# Editing a minibinder against Shewanella cytochrome c

The target is cytochrome c from Shewanella.

Target sequence: MAEGEQVYATTCAACHQATGAGIPGAFPSLIGSPVITGPVSGHIEMVMHGKPGTAMQAFSSQLSPRQMAAVITYERNAWGNNSGDAVQAADVANHGQ

Starting binder sequence: SEDRIFLRNLRWNADGIERFLREYPGDVTGREARLMRFIVREFRRAARAGTAAAARRVRRLGQ

Predicted structure:
């Protein structure tokens, strides 16, 4: 959680804000988001590769698998999302295998 | 520091938003595009300034 919170604060929060609420009209809320509350593999896909046709860019060149796993775990359990998931670096490293 | 890393990443984040707006102009309304361009300008201004005050200003854009 602590590493994930720090990665979030330095990398994601400019757009999604510390509250996870995003910036209305520009960047979506992560609170209760289907990506965040849905399958872990879809969440990993979003962070690693982004989503073409949206402003969410790929982070696989900016974040290590450990960092991606940490921030994904943080997002899934922050702001009341409370999935209980603990995503591991291996889950990210093995994604798409 | 956290502020230093945050400010450094703002340029990379701004470049990504601008690329999206250039490559996918039909995927946003005019109002959404104007807001995103304002945000890009603010991210780049803060990254150039490099101060804790600039970082705080950007952290509050959604408020």
């Amino acid at each position: 959680m602590a590493e994930g919170e720090q990665v979030y604060a330095t990398t994601c929060a400019a757009c999604h804000q510390a509250t996870g609420a995003g910036i209305p009209g520009a960047f979506p809320s992560l609170i209760g988001s289907p990506v965040i509350t849905g399958p872990v593999s879809g969440h990993i896909e979003m962070v690693m590769h982004g989503k073409p046709g949206t402003a969410m860019q790929a982070f696989s060149s900016q974040l290590s698998p450990r960092q991606m796993a940490a921030v994904i775990t943080y997002e899934r359990n922050a702001w009341g999302n409370n999935s209980g998931d603990a995503v591991q670096a291996a889950d990210v490293a093995n994604h798409g295998q | 520091s956290e502020d230093r890393i945050f400010l450094r990443n703002l340029r990379w984040n701004a470049d990504g938003i601008e690329r999206f707006l250039r490559e996918y102009p039909g995927d946003v309304t005019g109002r959404e595009a104007r807001l995103m361009r304002f945000i890009v300008r603010e991210f780049r201004r803060a990254a150039r300034a490099g101060t804790a005050a600039a970082a705080r200003r950007v952290r509050r854009l959604g408020q």

All structures and outcomes described here are computational predictions, not measurements.

## L35→K and I39→R

In the binder's second helix, L35 rests on target G25 and A26, and I39 on target I23 and F27. What this pair of edits does is sharply reduce predicted binding. The variant cannot be placed reliably, perhaps because charged side chains suit this nonpolar loop poorly. The starting design remains the current lead.

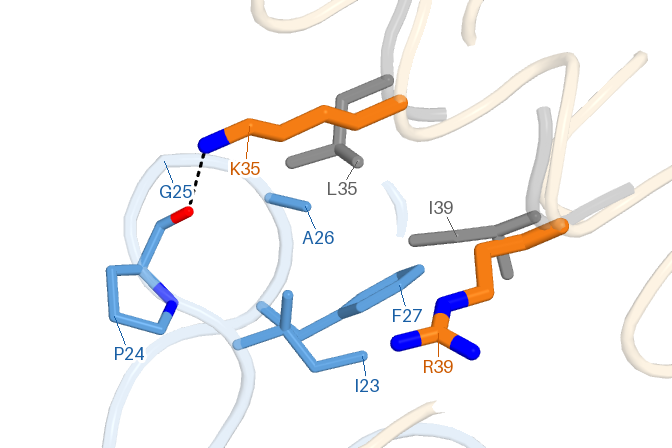
Binder edits L35→K and I39→R near target I23 to F27, with old side chains gray, new ones orange and target residues blue. The close-ups each come from a single predicted structure, whose polar contacts are dashed; only those that persist from model to model count as bonds in the text.

## W12→P and M36→K

Binder W12 lies against target Q57, F59 and Q62, while binder M36 touches target A26. After these edits, the binder shows a large loss in predicted affinity, and its position becomes uncertain. Proline may disrupt the first helix, or lysine may bury a charge.

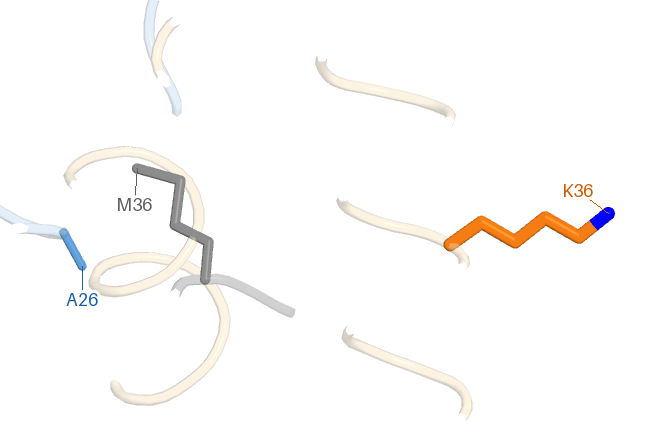
M36→K beside target A26, overlaid on the earlier design's pose.

## W12→F and N13→H

Binder W12 covers target Q57, F59 and Q62, and its neighbor N13 hydrogen-bonds to target Q57 and the T11 backbone. This variant's computed binding is about on par with the current lead's, and neither edit is kept. F12 retains the packing and adds a backbone hydrogen bond to Q57. H13 keeps the T11 bond but trades its Q57 bond for contact with F59, so gains and losses may cancel.

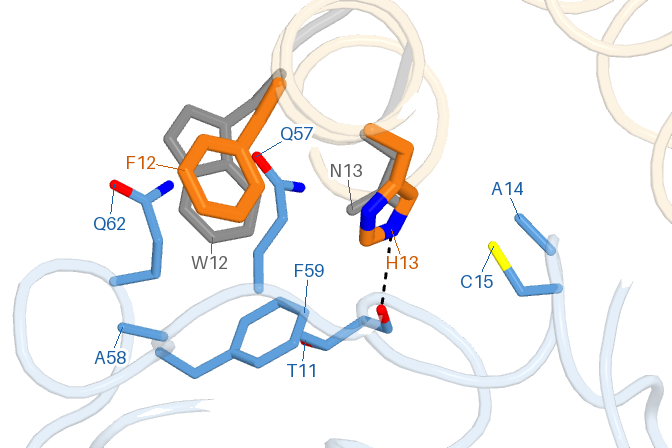
W12→F and N13→H with target T11, Q57, F59 and Q62.

## D27→N and G62→L

Binder D27 only grazes target G53, and the backbone of binder G62 hydrogen-bonds to target Q17. As for predicted binding, it is essentially unaffected, and the edits are set aside. N27 bonds to the G53 backbone, L62 meets target I23 instead of Q17, and binder N9 gains a bond to target T11. These additions may be offset in the binder's first helix, where W12 leaves target Q57 and F59 and R19 loses its Q57 bond.

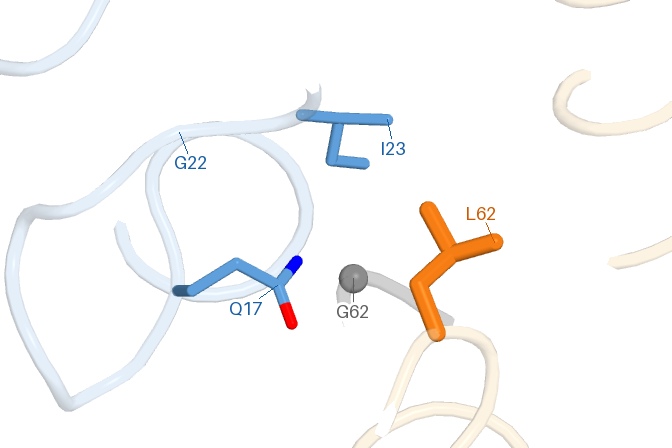
G62→L with target Q17, G22 and I23.

## F6→H

F6, in the binder's first helix, sits against T10 and A14 of a target helix. With histidine in place, the binder is predicted to fall far short of the current lead. No dependable arrangement emerges, which suggests that a smaller, more polar ring cannot replace phenylalanine against these methyl-bearing residues.

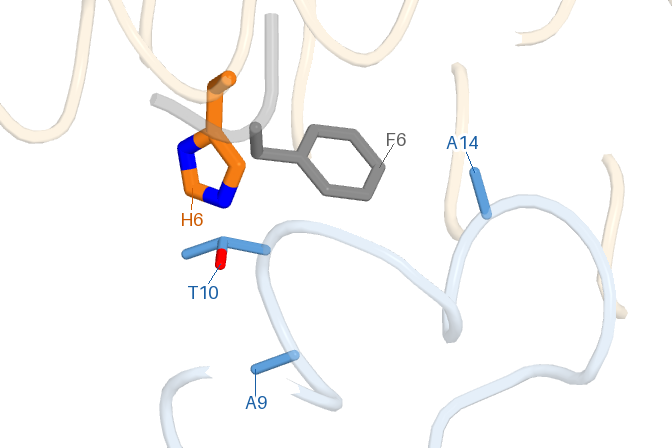
F6→H near target A9, T10 and A14, overlaid on the earlier design's pose.

## E2→L and D27→R

Binder E2 contacts target T10, while binder loop residue D27 scarcely reaches target G53. The predicted binding outlook is positive, and this variant becomes the current lead. L2 spans target Q6 and T10. R27 lies against G53 and hydrogen-bonds to its backbone, and binder Y24 gains a bond to that backbone too. Either wider nonpolar packing or a firmer hold on the loop could account for the gain.

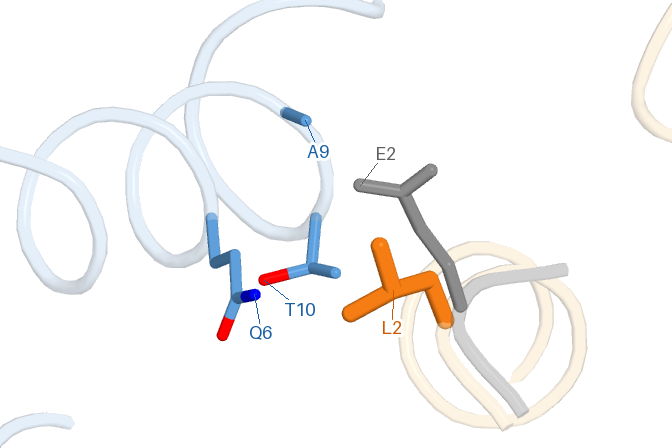
E2→L with target Q6, A9 and T10.

## G16→L

G16, in the binder's first helix, makes only glancing contact with target Q57. The effect of leucine is to cut predicted binding severely, so glycine stays. L16 does pack against Q57, and the contacts leave the loss unexplained. One possibility is that added bulk hinders the helix's close approach.

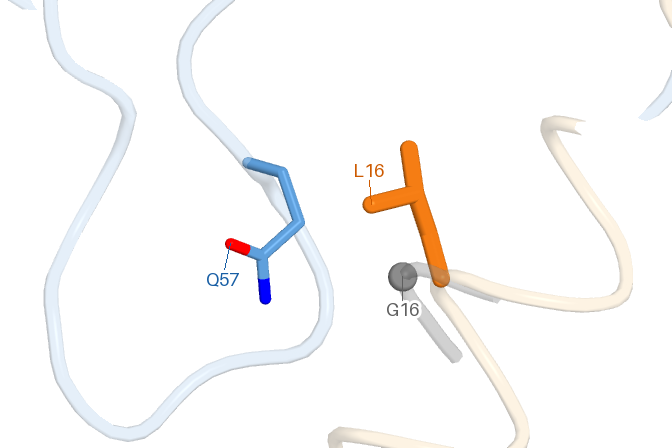
G16→L beside target Q57.

## F20→I

Binder F20 stretches across target loop residues G53, T54 and A55. After the edit, expected affinity is far below that of the current lead. I20 no longer reaches A55. Elsewhere in the binder, N13 and Y24 lose their bonds to the backbones of target T11 and G53, and R27 stops packing against G53. The flat ring probably seats its neighbors in a way that shorter, branched isoleucine cannot.

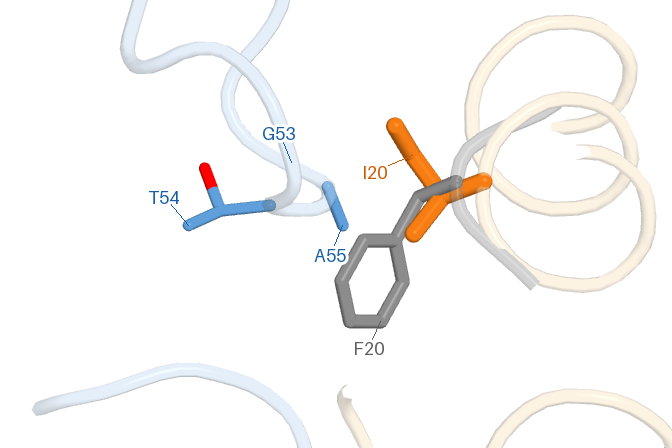
F20→I with target G53, T54 and A55.

## W12→F

In the current lead, binder W12 makes a backbone hydrogen bond to target Q57 and touches target Q62. The phenylalanine variant is computed to bind more strongly and is carried forward. F12 keeps the bond and packs against target Q57, F59 and Q62, although binder N13 loses its Q57 bond. The smaller ring appears to fit this loop better. The earlier neutral result alongside N13→H could reflect either the histidine or the different background.

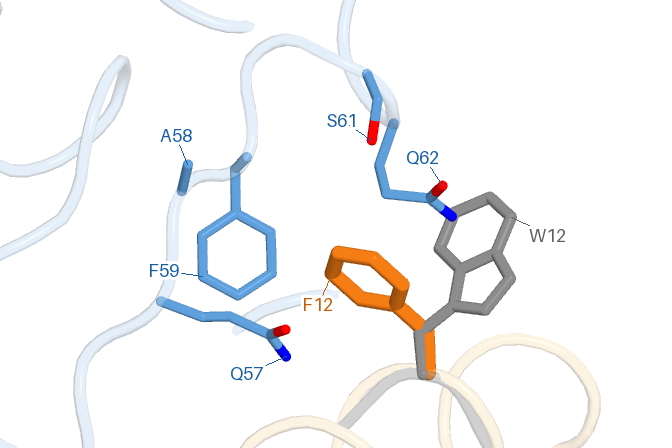
W12→F with target Q57, F59 and Q62.

## E23→R

E23, at the end of the binder's first helix, has no persistent contact with the target. In the case of E23→R, predicted binding improves, and the edit joins the current lead. R23 has no stable partner either, though binder N9 gains a hydrogen bond to target T11. Direct contact does not explain the gain; the charge reversal may act through longer-range electrostatics or by stabilizing the helix end.

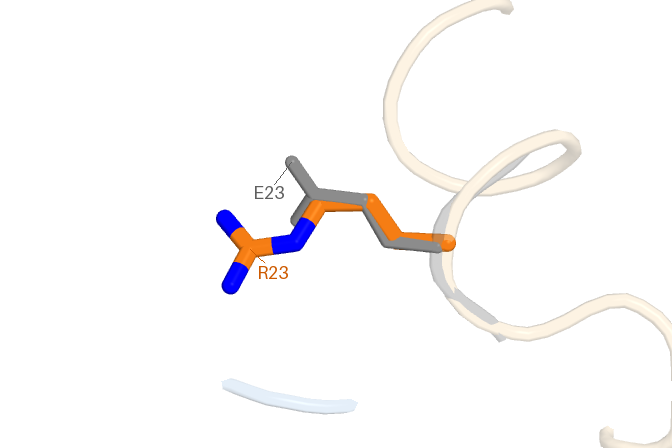
E23→R, with no target residue near enough to be drawn.

## M36→W and G62→T

Binder M36 now lies on target A26 and F27, and the backbone of binder G62 bonds to target Q17. With both edits in place, the binder is predicted to underperform the current lead badly, and its placement is unreliable. Rigid tryptophan may crowd a space that flexible methionine fits, though threonine could also restrict the loop's backbone.

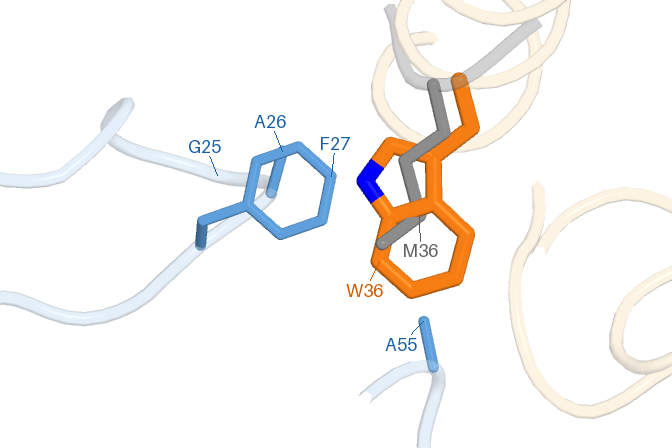
M36→W with target G25, A26, F27 and A55.

## F20→L and F43→P

Binder F20 covers target G53 to A55, and binder F43 meets target A14 and C15. The computed outlook for binding is strongly negative, with no trustworthy bound arrangement. Both aromatic rings are gone and proline may distort the second helix, but these effects cannot be separated.

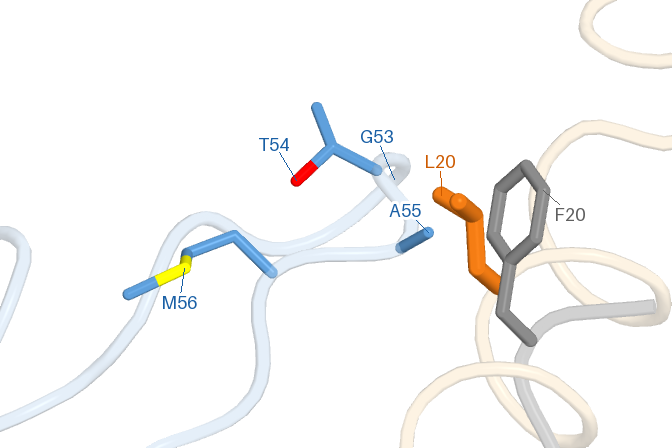
F20→L near target G53 to M56, overlaid on the earlier design's pose.

## F12→V and G62→H

Binder F12 engages target Q57, F59 and Q62, while binder G62 bonds to target Q17. Together, the edits greatly weaken modelled binding. V12 reaches only Q62, and H62 exchanges the Q17 bond for contact with target I23. Binder N9, R19 and Y24 lose hydrogen bonds, although binder N13 regains its bond to Q57. Valine is plausibly too short, but histidine may share responsibility.

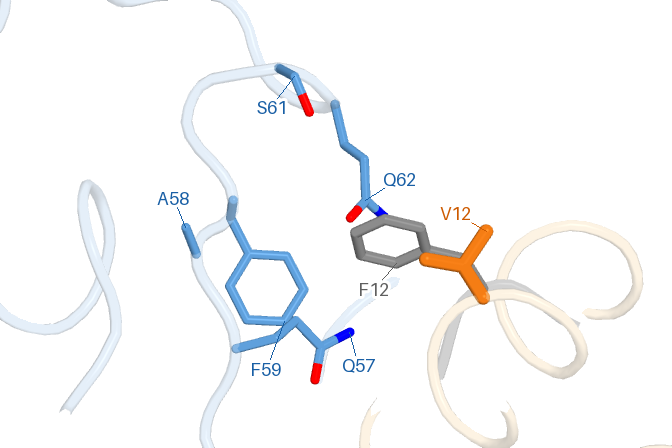
F12→V with target Q57, F59 and Q62.

## Y24→G

Binder loop residue Y24 leans on target G53 and hydrogen-bonds to its backbone. After the edit, the binder loses predicted affinity relative to the current lead. G24 makes no lasting contact, and binder R27 also loses its G53 bond, suggesting that tyrosine both holds the target and organizes its own loop.

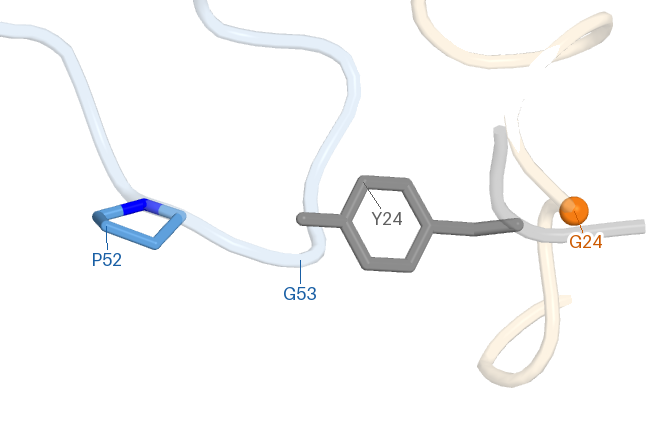
Y24→G with target P52 and G53.

## F6→I and L10→F

Binder F6 rests on target T10 and A14, whereas binder L10 merely brushes A14. This variant's predicted binding is far weaker than the current lead's, and its position is unresolved. As with F6→H, losing the phenyl ring is a plausible cause, though crowding by F10 cannot be excluded.

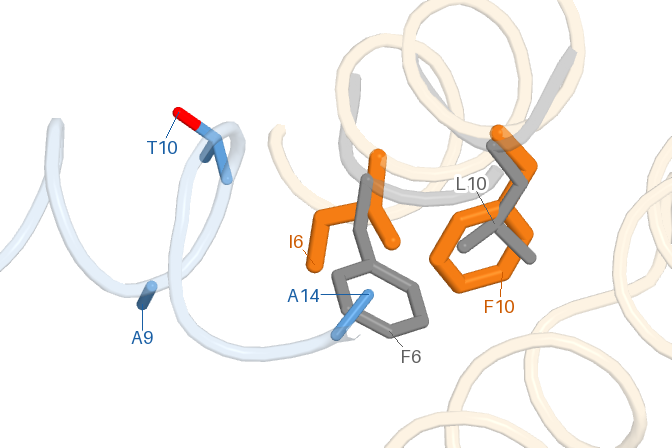
F6→I and L10→F with target A9, T10 and A14.

## R27→Y

Binder R27 both contacts target G53 and hydrogen-bonds to its backbone. On changing it to tyrosine, modelled binding suffers heavily. Y27 preserves the packing but not the bond. Arginine's flexible reach and hydrogen-bond donors probably suit this exposed backbone better than a rigid ring does.

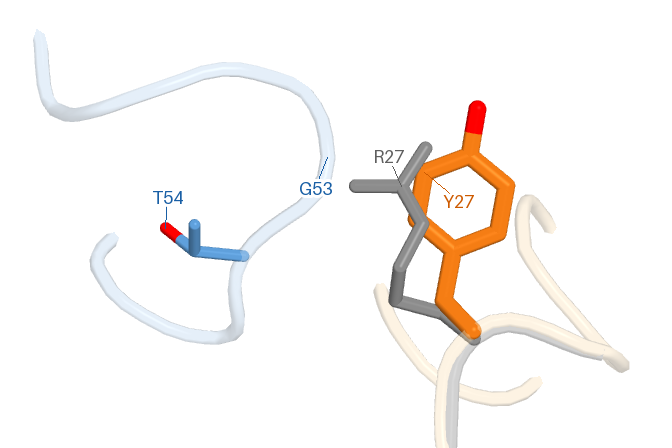
R27→Y with target G53 and T54.

## R19→H and E32→K

Binder R19 hydrogen-bonds to target Q57, and binder E32 touches target G25. With these edits, the binder trails the current lead by a wide predicted margin. K32 contacts both G25 and target A26, but H19 has no consistent partner, and binder N9 loses a bond to target T11. Histidine may be too short to reach Q57, although the charge reversal at binder position 32 could also matter.

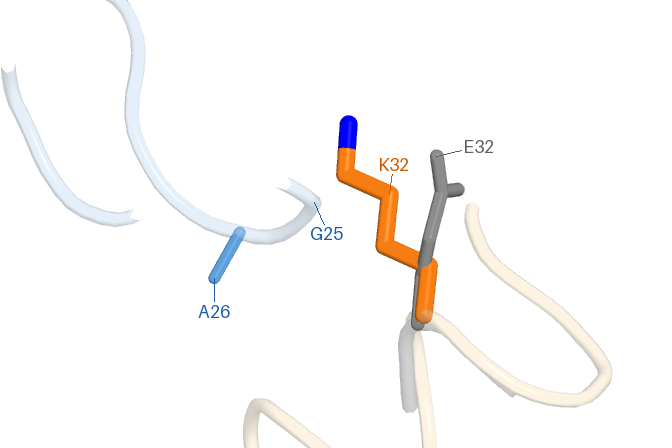
E32→K with target G25 and A26.

## L35→T

Binder L35 packs against target G25 and A26. The predicted outlook for binding is negative. T35 only skims target P24, G25 and A26, so a shorter, more polar side chain probably leaves this surface poorly covered.

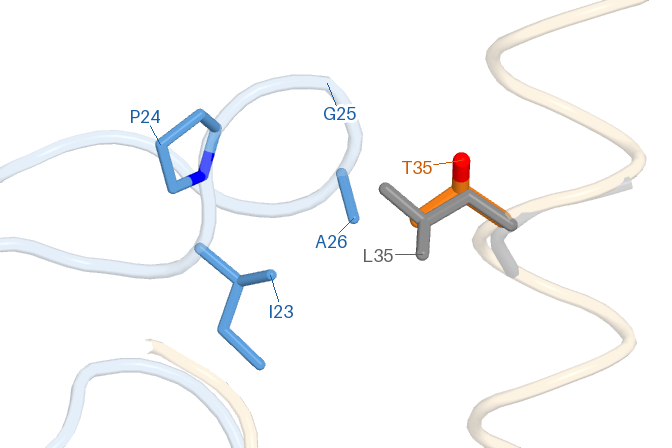
L35→T with target I23 to A26.

## N9→R

Binder N9 hydrogen-bonds to target T11 and to the backbone of target T10. What arginine does is reduce expected binding, so asparagine stays. R9 bonds to and packs against T11 but gives up the T10 backbone. Compact asparagine seems better matched to the spacing here.

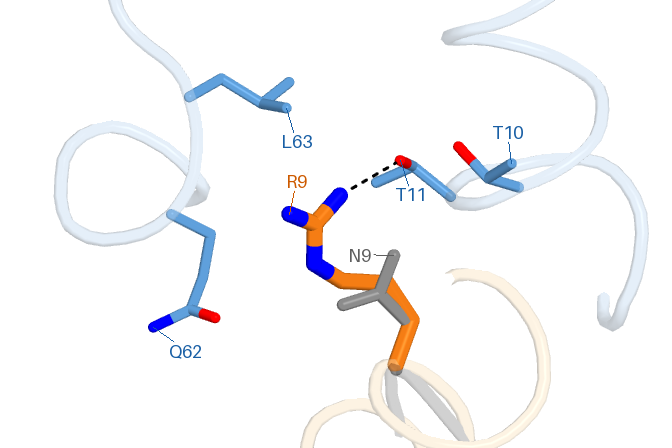
N9→R with target T10, T11, Q62 and L63.

## The design carrying E2→L, W12→F, E23→R and D27→R

The best design overall carries these four edits. It is predicted to bind far better than the starting design, and its interface is modelled with confidence.

Final binder sequence: SLDRIFLRNLRFNADGIERFLRRYPGRVTGREARLMRFIVREFRRAARAGTAAAARRVRRLGQ

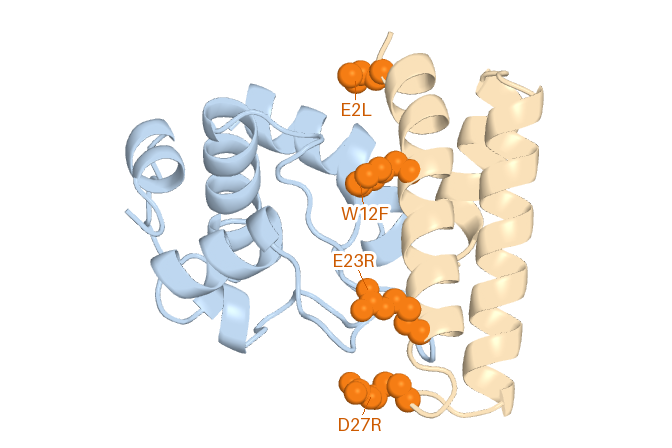
The final complex, with the target pale blue, the binder pale orange and side chains that differ from the start as orange spheres.

The predictions favor nonpolar packing across the target's helix and loops. Phenylalanine is preferred at binder position 6 against target T10 and A14, at 12 against target Q57, F59 and Q62, and at 20 across target G53 to A55. In the binder's second helix, L35, M36 and I39 cover the target's I23 to F27 loop, and F43 meets target A14 and C15, although only L35 is tested alone.

The favored polar residues are those that reach the target's backbone: binder N9 at target T10, and binder Y24 and R27 at target G53. Arginine is also preferred to glutamate at binder position 23, without direct contact. Support for binder L2 and R19 comes only from paired edits.

The predictions disfavor leucine's bulk at binder position 16, histidine or aliphatic replacements for the phenylalanines, and side chains that surrender those backbone bonds. Paired edits also caution against proline within the helices and positive charge at binder positions 35, 36 and 39.